Designing a minibinder against an Alistipes helix-turn-helix protein

The target was a helix-turn-helix protein from Alistipes, possibly a single domain of it.

Target sequence: MIKRHRNEKLIRAAGMRLRELREARGLSQEKVLFETNIHLSNIENGRQDITIATLVELCSTYDTSLEDFFKGMKYARSGTK

Starting minibinder: DDDDEDDDEFEEFLEIFSKFLSPKALKALINIRSAKKSGKLSPKVTKKIEEMLAALALYIEFMVEAGISDDEIEEELYENLTLIAEAISQ

Every structure and outcome here was a computational prediction, with nothing measured in a lab.

The first step was M52F. M52, in the binder's third helix, rested against target I52 and A53. The variant was predicted to be a poorer binder than the starting design, and it could not be placed on the target with confidence. A rigid ring may have fitted less easily here than flexible methionine.

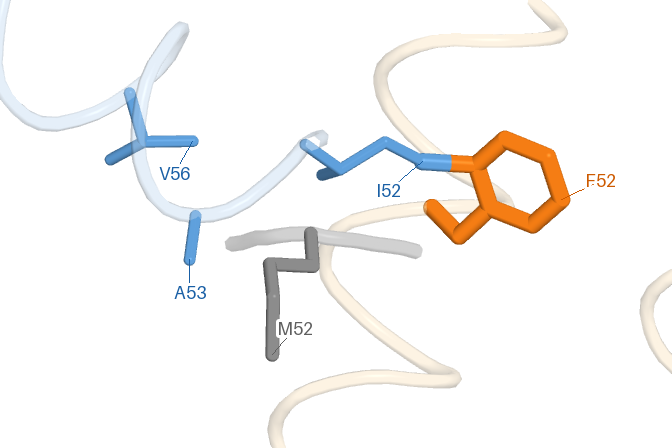
M52F beside target I52, A53 and V56, with the old side chain in gray, the new one in orange and target residues in blue. Dashes in these pictures mark polar contacts in a single prediction; the description keeps to bonds found in a majority of the models.

Next came K48G, in the same helix, where the lysine only grazed target A53. This looked like no change in predicted affinity, so the starting sequence remained the working design. Glycine made no lasting contact, and the lysine had probably contributed little.

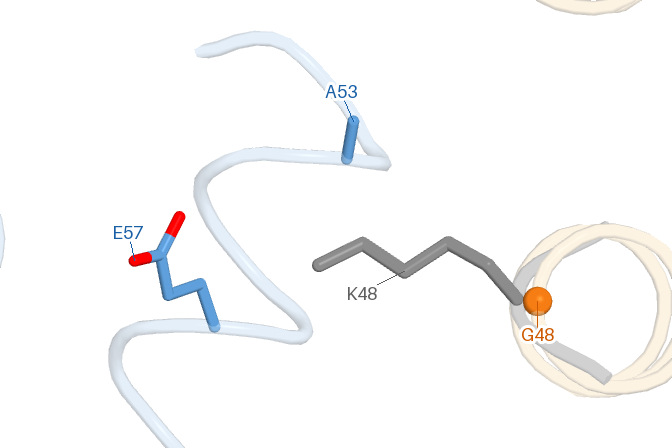
K48G with target A53 and E57.

F62L altered a third-helix ring that lay against target L10, F70, M73 and Y75. Predicted affinity was compromised, and the substitution was dropped. The complex became too uncertain to read contacts from, but leucine was plausibly too small to span that hydrophobic patch.

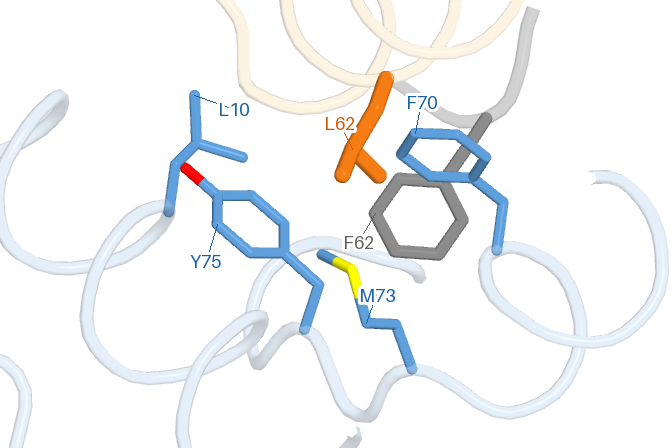
F62L among target L10, F70, M73 and Y75.

Y59Q replaced a tyrosine, one turn back along the helix, that touched target L10 and F70. The modelled interface became weaker, and the tyrosine stayed. No reliable pose emerged. A polar amide was presumably a poor partner for those greasy side chains.

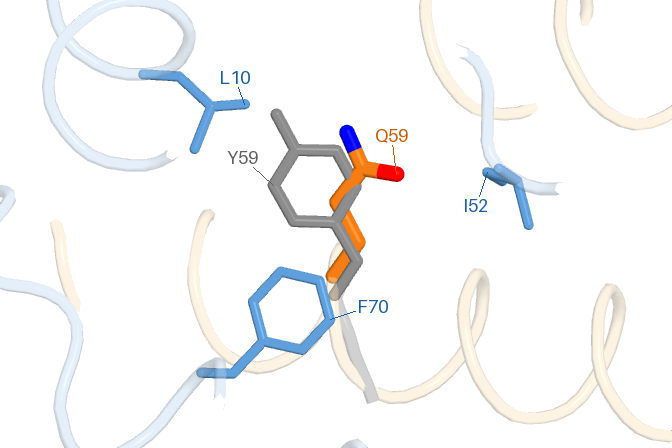
Y59Q with target L10, I52 and F70.

E51L changed a third-helix glutamate that just brushed target V56 and L66. The result was likely a better binder, by prediction, and it became the working design. Leucine settled against target V56, apparently turning a marginal contact by a charged group into useful hydrophobic packing.

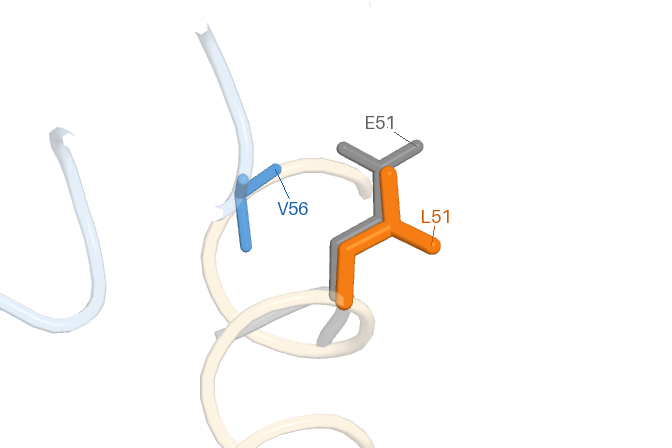
E51L next to target V56.

The following step, L58Y, took a third-helix leucine that sat against target L66, E67 and F70. The prediction pointed to a loss of affinity, and leucine was retained. Tyrosine touched the same residues, so the contacts did not explain the decline.

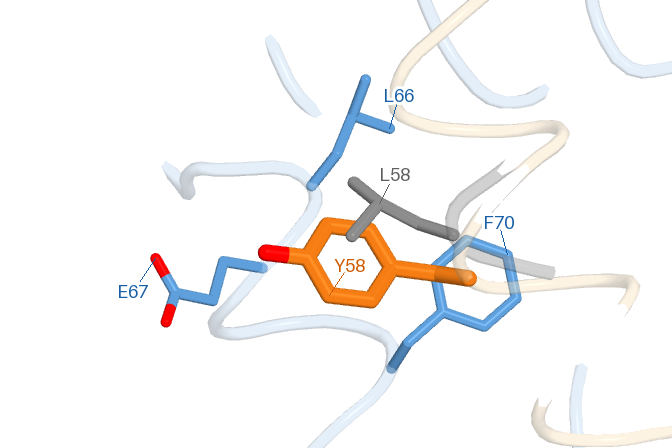
L58Y with target L66, E67 and F70.

A55L enlarged an alanine in the binder's third helix that was tucked against target I52 and L66. Computed affinity was badly compromised, and the variant was discarded. It had no dependable pose. The helix probably lay so close to the target here that leucine had no room.

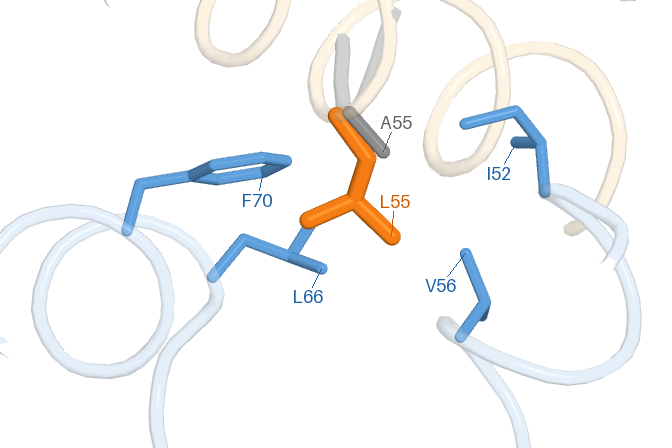
A55L laid onto the earlier design's pose, with target I52, V56, L66 and F70.

A66L came at the end of that helix, where the binder's alanine met target Y75. The interface was predicted to become much weaker, so alanine stayed. With the binding mode now uncertain, the cause was unclear, though leucine's branched hydrocarbon tip may have sat awkwardly beside the target's ring.

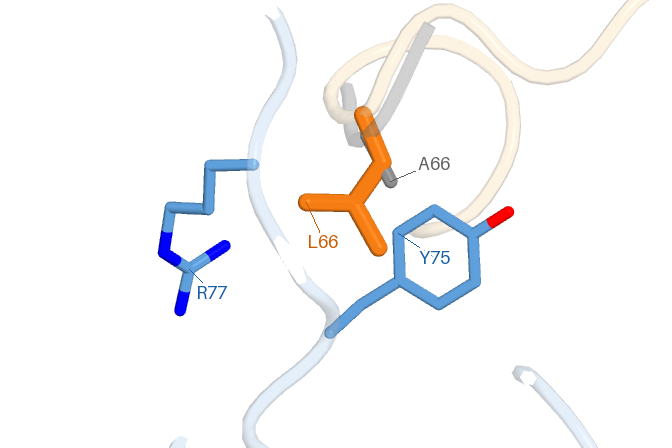
A66L laid onto the earlier design's pose, with target Y75 and R77.

E76R reversed a charge in the binder's fourth helix. The glutamate formed a salt bridge with target R6 but also sat near the negative target D49. The variant was predicted to be a far better binder and took over as the working design, keeping L51.

Arginine formed a salt bridge with target D49 and leaned on target L10, while binder N80 gained a hydrogen bond to the backbone of target I52. Turning repulsion into attraction at D49 seemed to outweigh the lost pairing with R6, which binder E79 could still engage.

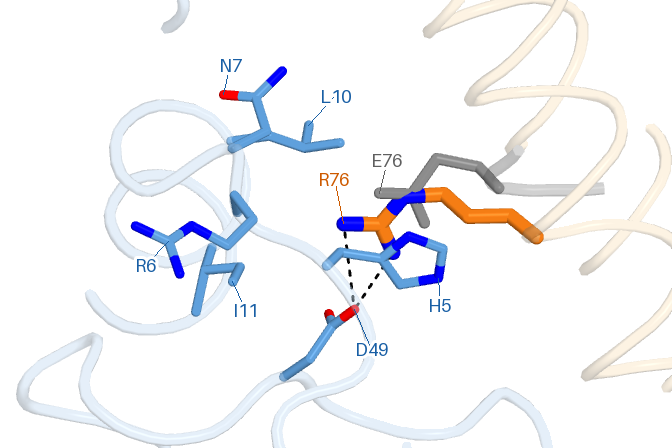
E76R with target H5, R6, N7, L10, I11 and D49.

The next step combined M52N and Y59L. In the working design, the methionine touched target I52, A53 and V56, and the tyrosine touched target L10, I52 and F70. Together they left predicted affinity about where it was, and neither was carried forward.

Asparagine kept only target I52, leucine kept target I52 and F70, and binder I68 lost touch with target L10. The shrinking contacts did not account for the level result, but they suggested that neither original side chain was indispensable.

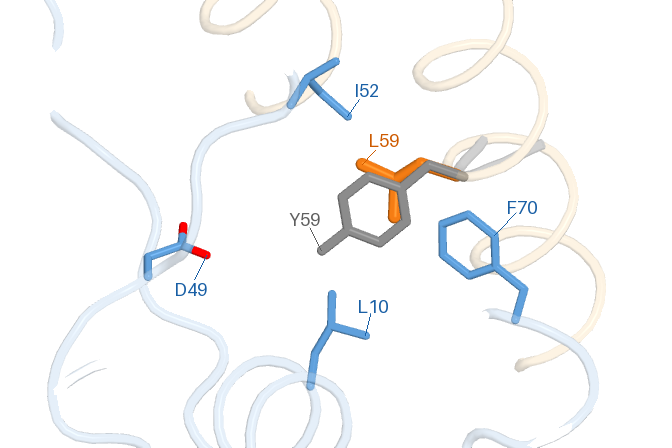
Y59L with target L10, D49, I52 and F70.

I49V trimmed a third-helix residue of the binder that had no persistent contact with the target. Modelled affinity was conserved, and the working design stood. Valine stayed out of the interface too, which probably explained why so mild a change mattered little.

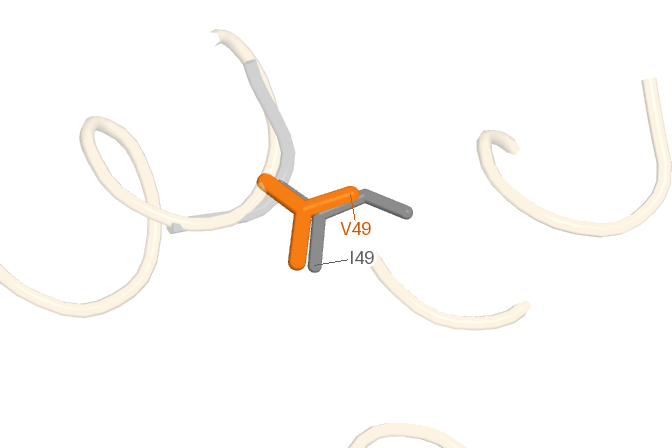
I49V, with no target residue near enough to be drawn.

F62I returned to the binder's ring on target L10, F70, M73 and Y75. The computed interface became far weaker, and phenylalanine was kept. Isoleucine held on to target L10 and F70 but missed M73 and Y75, while binder I68 picked up target N7. Together with F62L, this suggested that the site needed the reach and flat face of a ring.

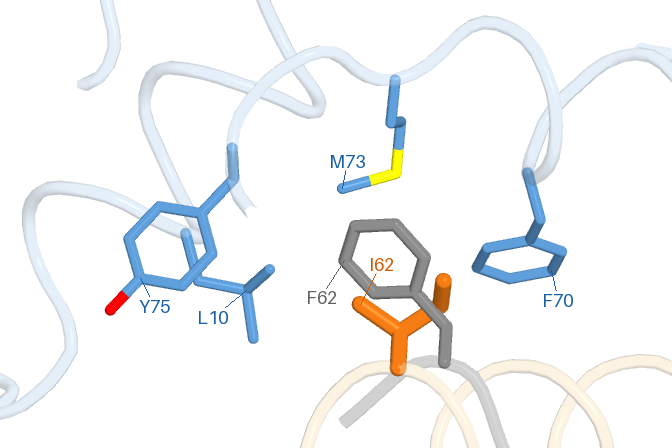
F62I among target L10, F70, M73 and Y75.

A55L was then tried with L51 and R76 in place, the alanine still nestling against target I52 and L66. This was expected to be a much poorer binder than the working design and was set aside. Again there was no trustworthy pose, so gains elsewhere had apparently not relieved the crowding.

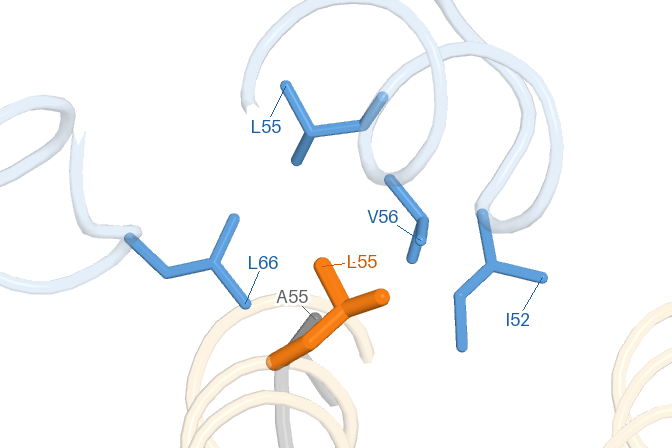
A55L with target I52, L55, V56 and L66.

L56K swapped a leucine in the binder's third helix that contacted target I52. The prediction signalled a large loss of affinity, and leucine remained. The variant could not be positioned reliably. Burying a charge against isoleucine would have been costly, and the lysine may also have disturbed the binder's own packing.

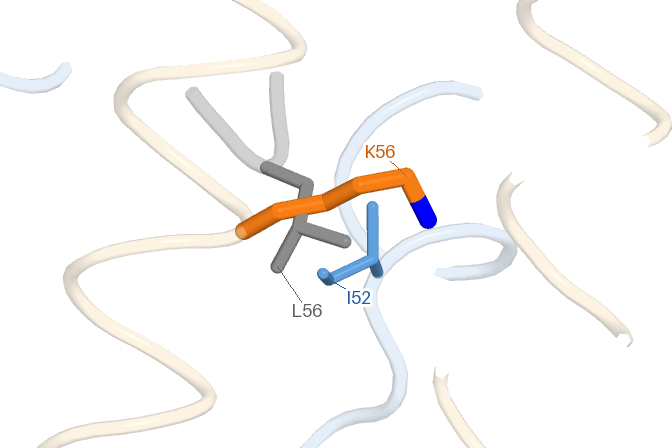
L56K beside target I52.

F62Y added a hydroxyl to the binder's ring that covered target L10, F70, M73 and Y75. Predicted affinity fell, so the working design was unchanged. Tyrosine kept all those neighbours and even made a hydrogen bond to the backbone of target Y75. The contacts alone did not explain the loss, though the bond may not have repaid the cost of stripping water from the hydroxyl.

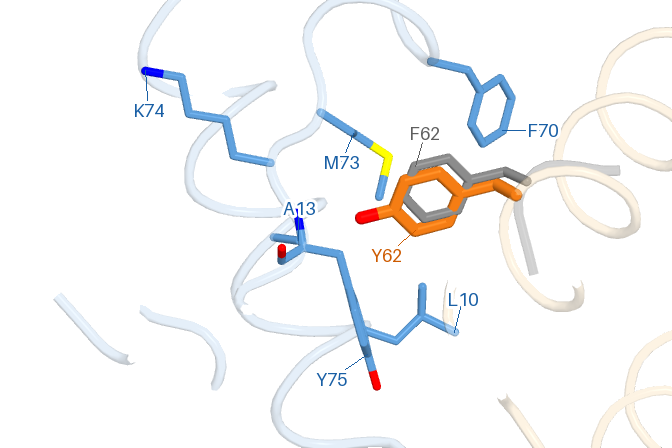
F62Y with target L10, A13, F70, M73, K74 and Y75.

Another step paired Y59M with L83I. The tyrosine lay on target L10, I52 and F70, and the leucine, in the fourth helix, lay on target T51. The modelled interface weakened, and both substitutions were dropped. Methionine reached only target F70, while isoleucine still met target T51. Thinner packing at binder position 59 was a plausible cause, but the two effects could not be separated.

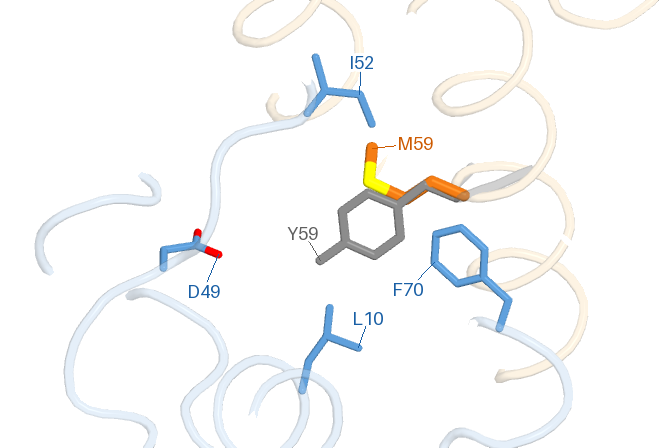
Y59M with target L10, D49, I52 and F70.

N80M replaced a fourth-helix asparagine that both touched target I52 and hydrogen-bonded to its backbone. The variant was predicted to bind far more poorly and was not kept. Methionine preserved the packing but could not supply that bond, perhaps leaving a backbone group of the target covered without a polar partner.

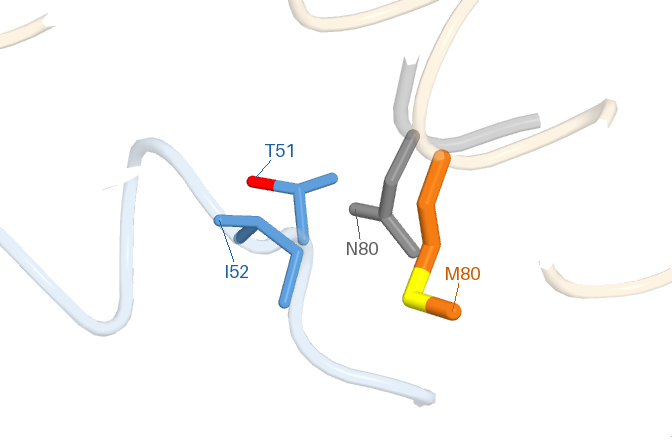
N80M with target T51 and I52.

L51K and R76E were then made together. The leucine rested on target V56, and the arginine touched target L10 and paired with target D49. The forecast was a steep drop in affinity, so L51 and R76 stayed.

Lysine still lay against target V56, but glutamate touched only target H5, and the salt bridge was gone. Since E76R alone had brought a large predicted gain, undoing it probably accounted for much of the drop. The lysine's share was unknown.

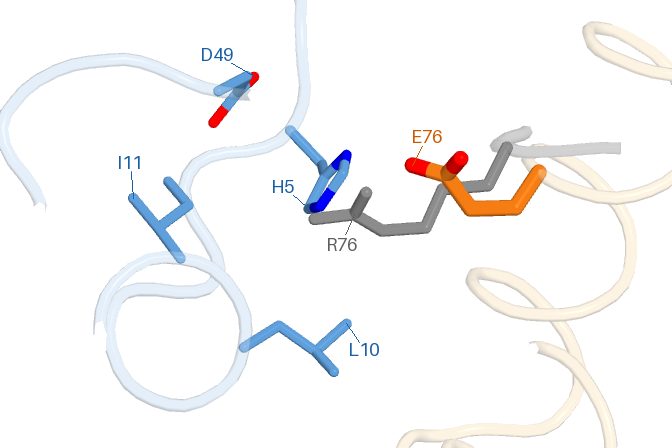
R76E with target H5, L10, I11 and D49.

A66N and L83E came as a pair, changing the binder's alanine against target Y75 and its leucine against target T51. Predicted affinity was improved, and both entered the working design.

Asparagine stayed on target Y75. Glutamate lay along target T51 and I52 and hydrogen-bonded to the backbone of I52 and A53. Meanwhile binder N80 lost its backbone bond, binder M52 lost target V56, and binder Y59 lost target I52. A carboxylate suits the free backbone NH groups at the start of a helix, so E83 may have capped the target's helix here, although neither substitution was tested alone. Asparagine's acceptance at binder position 66 also suggested that size alone had not been leucine's problem there.

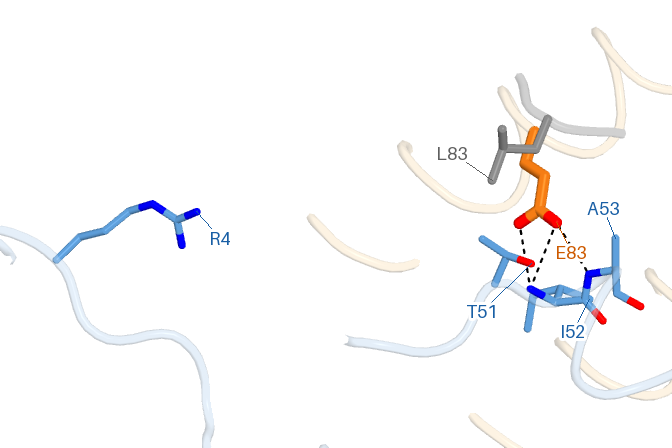
L83E with target R4, T51, I52 and A53.

That design, carrying E51L, A66N, E76R and L83E, was the best overall. It had a confidently modelled interface and was predicted to bind far better than the start.

Final sequence: DDDDEDDDEFEEFLEIFSKFLSPKALKALINIRSAKKSGKLSPKVTKKIELMLAALALYIEFMVENGISDDEIEERLYENLTEIAEAISQ

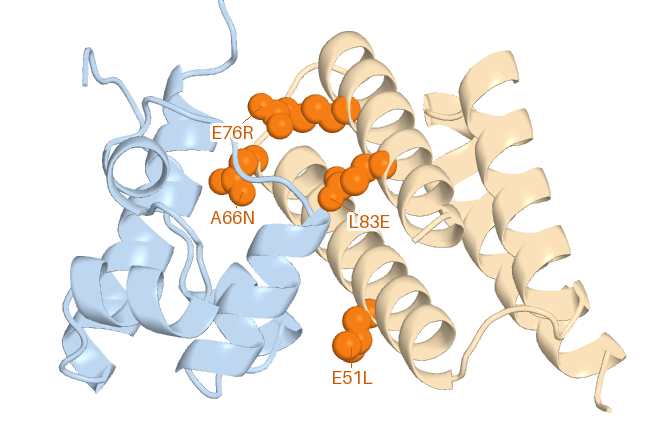
The final complex, with the target in pale blue, the binder in pale orange and the side chains that differ from the start as orange spheres.

For this target, the predictions favored a closely fitted hydrophobic face on the binder's third helix. They preferred phenylalanine at binder position 62, across target L10, F70, M73 and Y75, and a small alanine at 55, against target L66. Leucine suited binder positions 51, 56 and 58, near target V56, I52 and the L66/F70 patch respectively. Binder M52 and Y59 added packing, though asparagine and leucine were tolerated there together, and binder positions 48 and 49 mattered little in the substitutions tried.

On the fourth helix, the predictions favored matched polar groups: arginine at binder position 76 for target D49, and asparagine at 80 beside target I52. Glutamate at 83, facing the backbone of target I52 and A53, was favored in combination with asparagine at 66. Binder E72 and E79, never varied, held target N7 and R6.

The predictions argued against leucine at binder positions 55 or 66, rings at 52 or 58, glutamine at 59, lysine at 56, methionine at 80 and a negative charge at 76. At binder position 62, neither a smaller aliphatic side chain nor an added hydroxyl matched phenylalanine.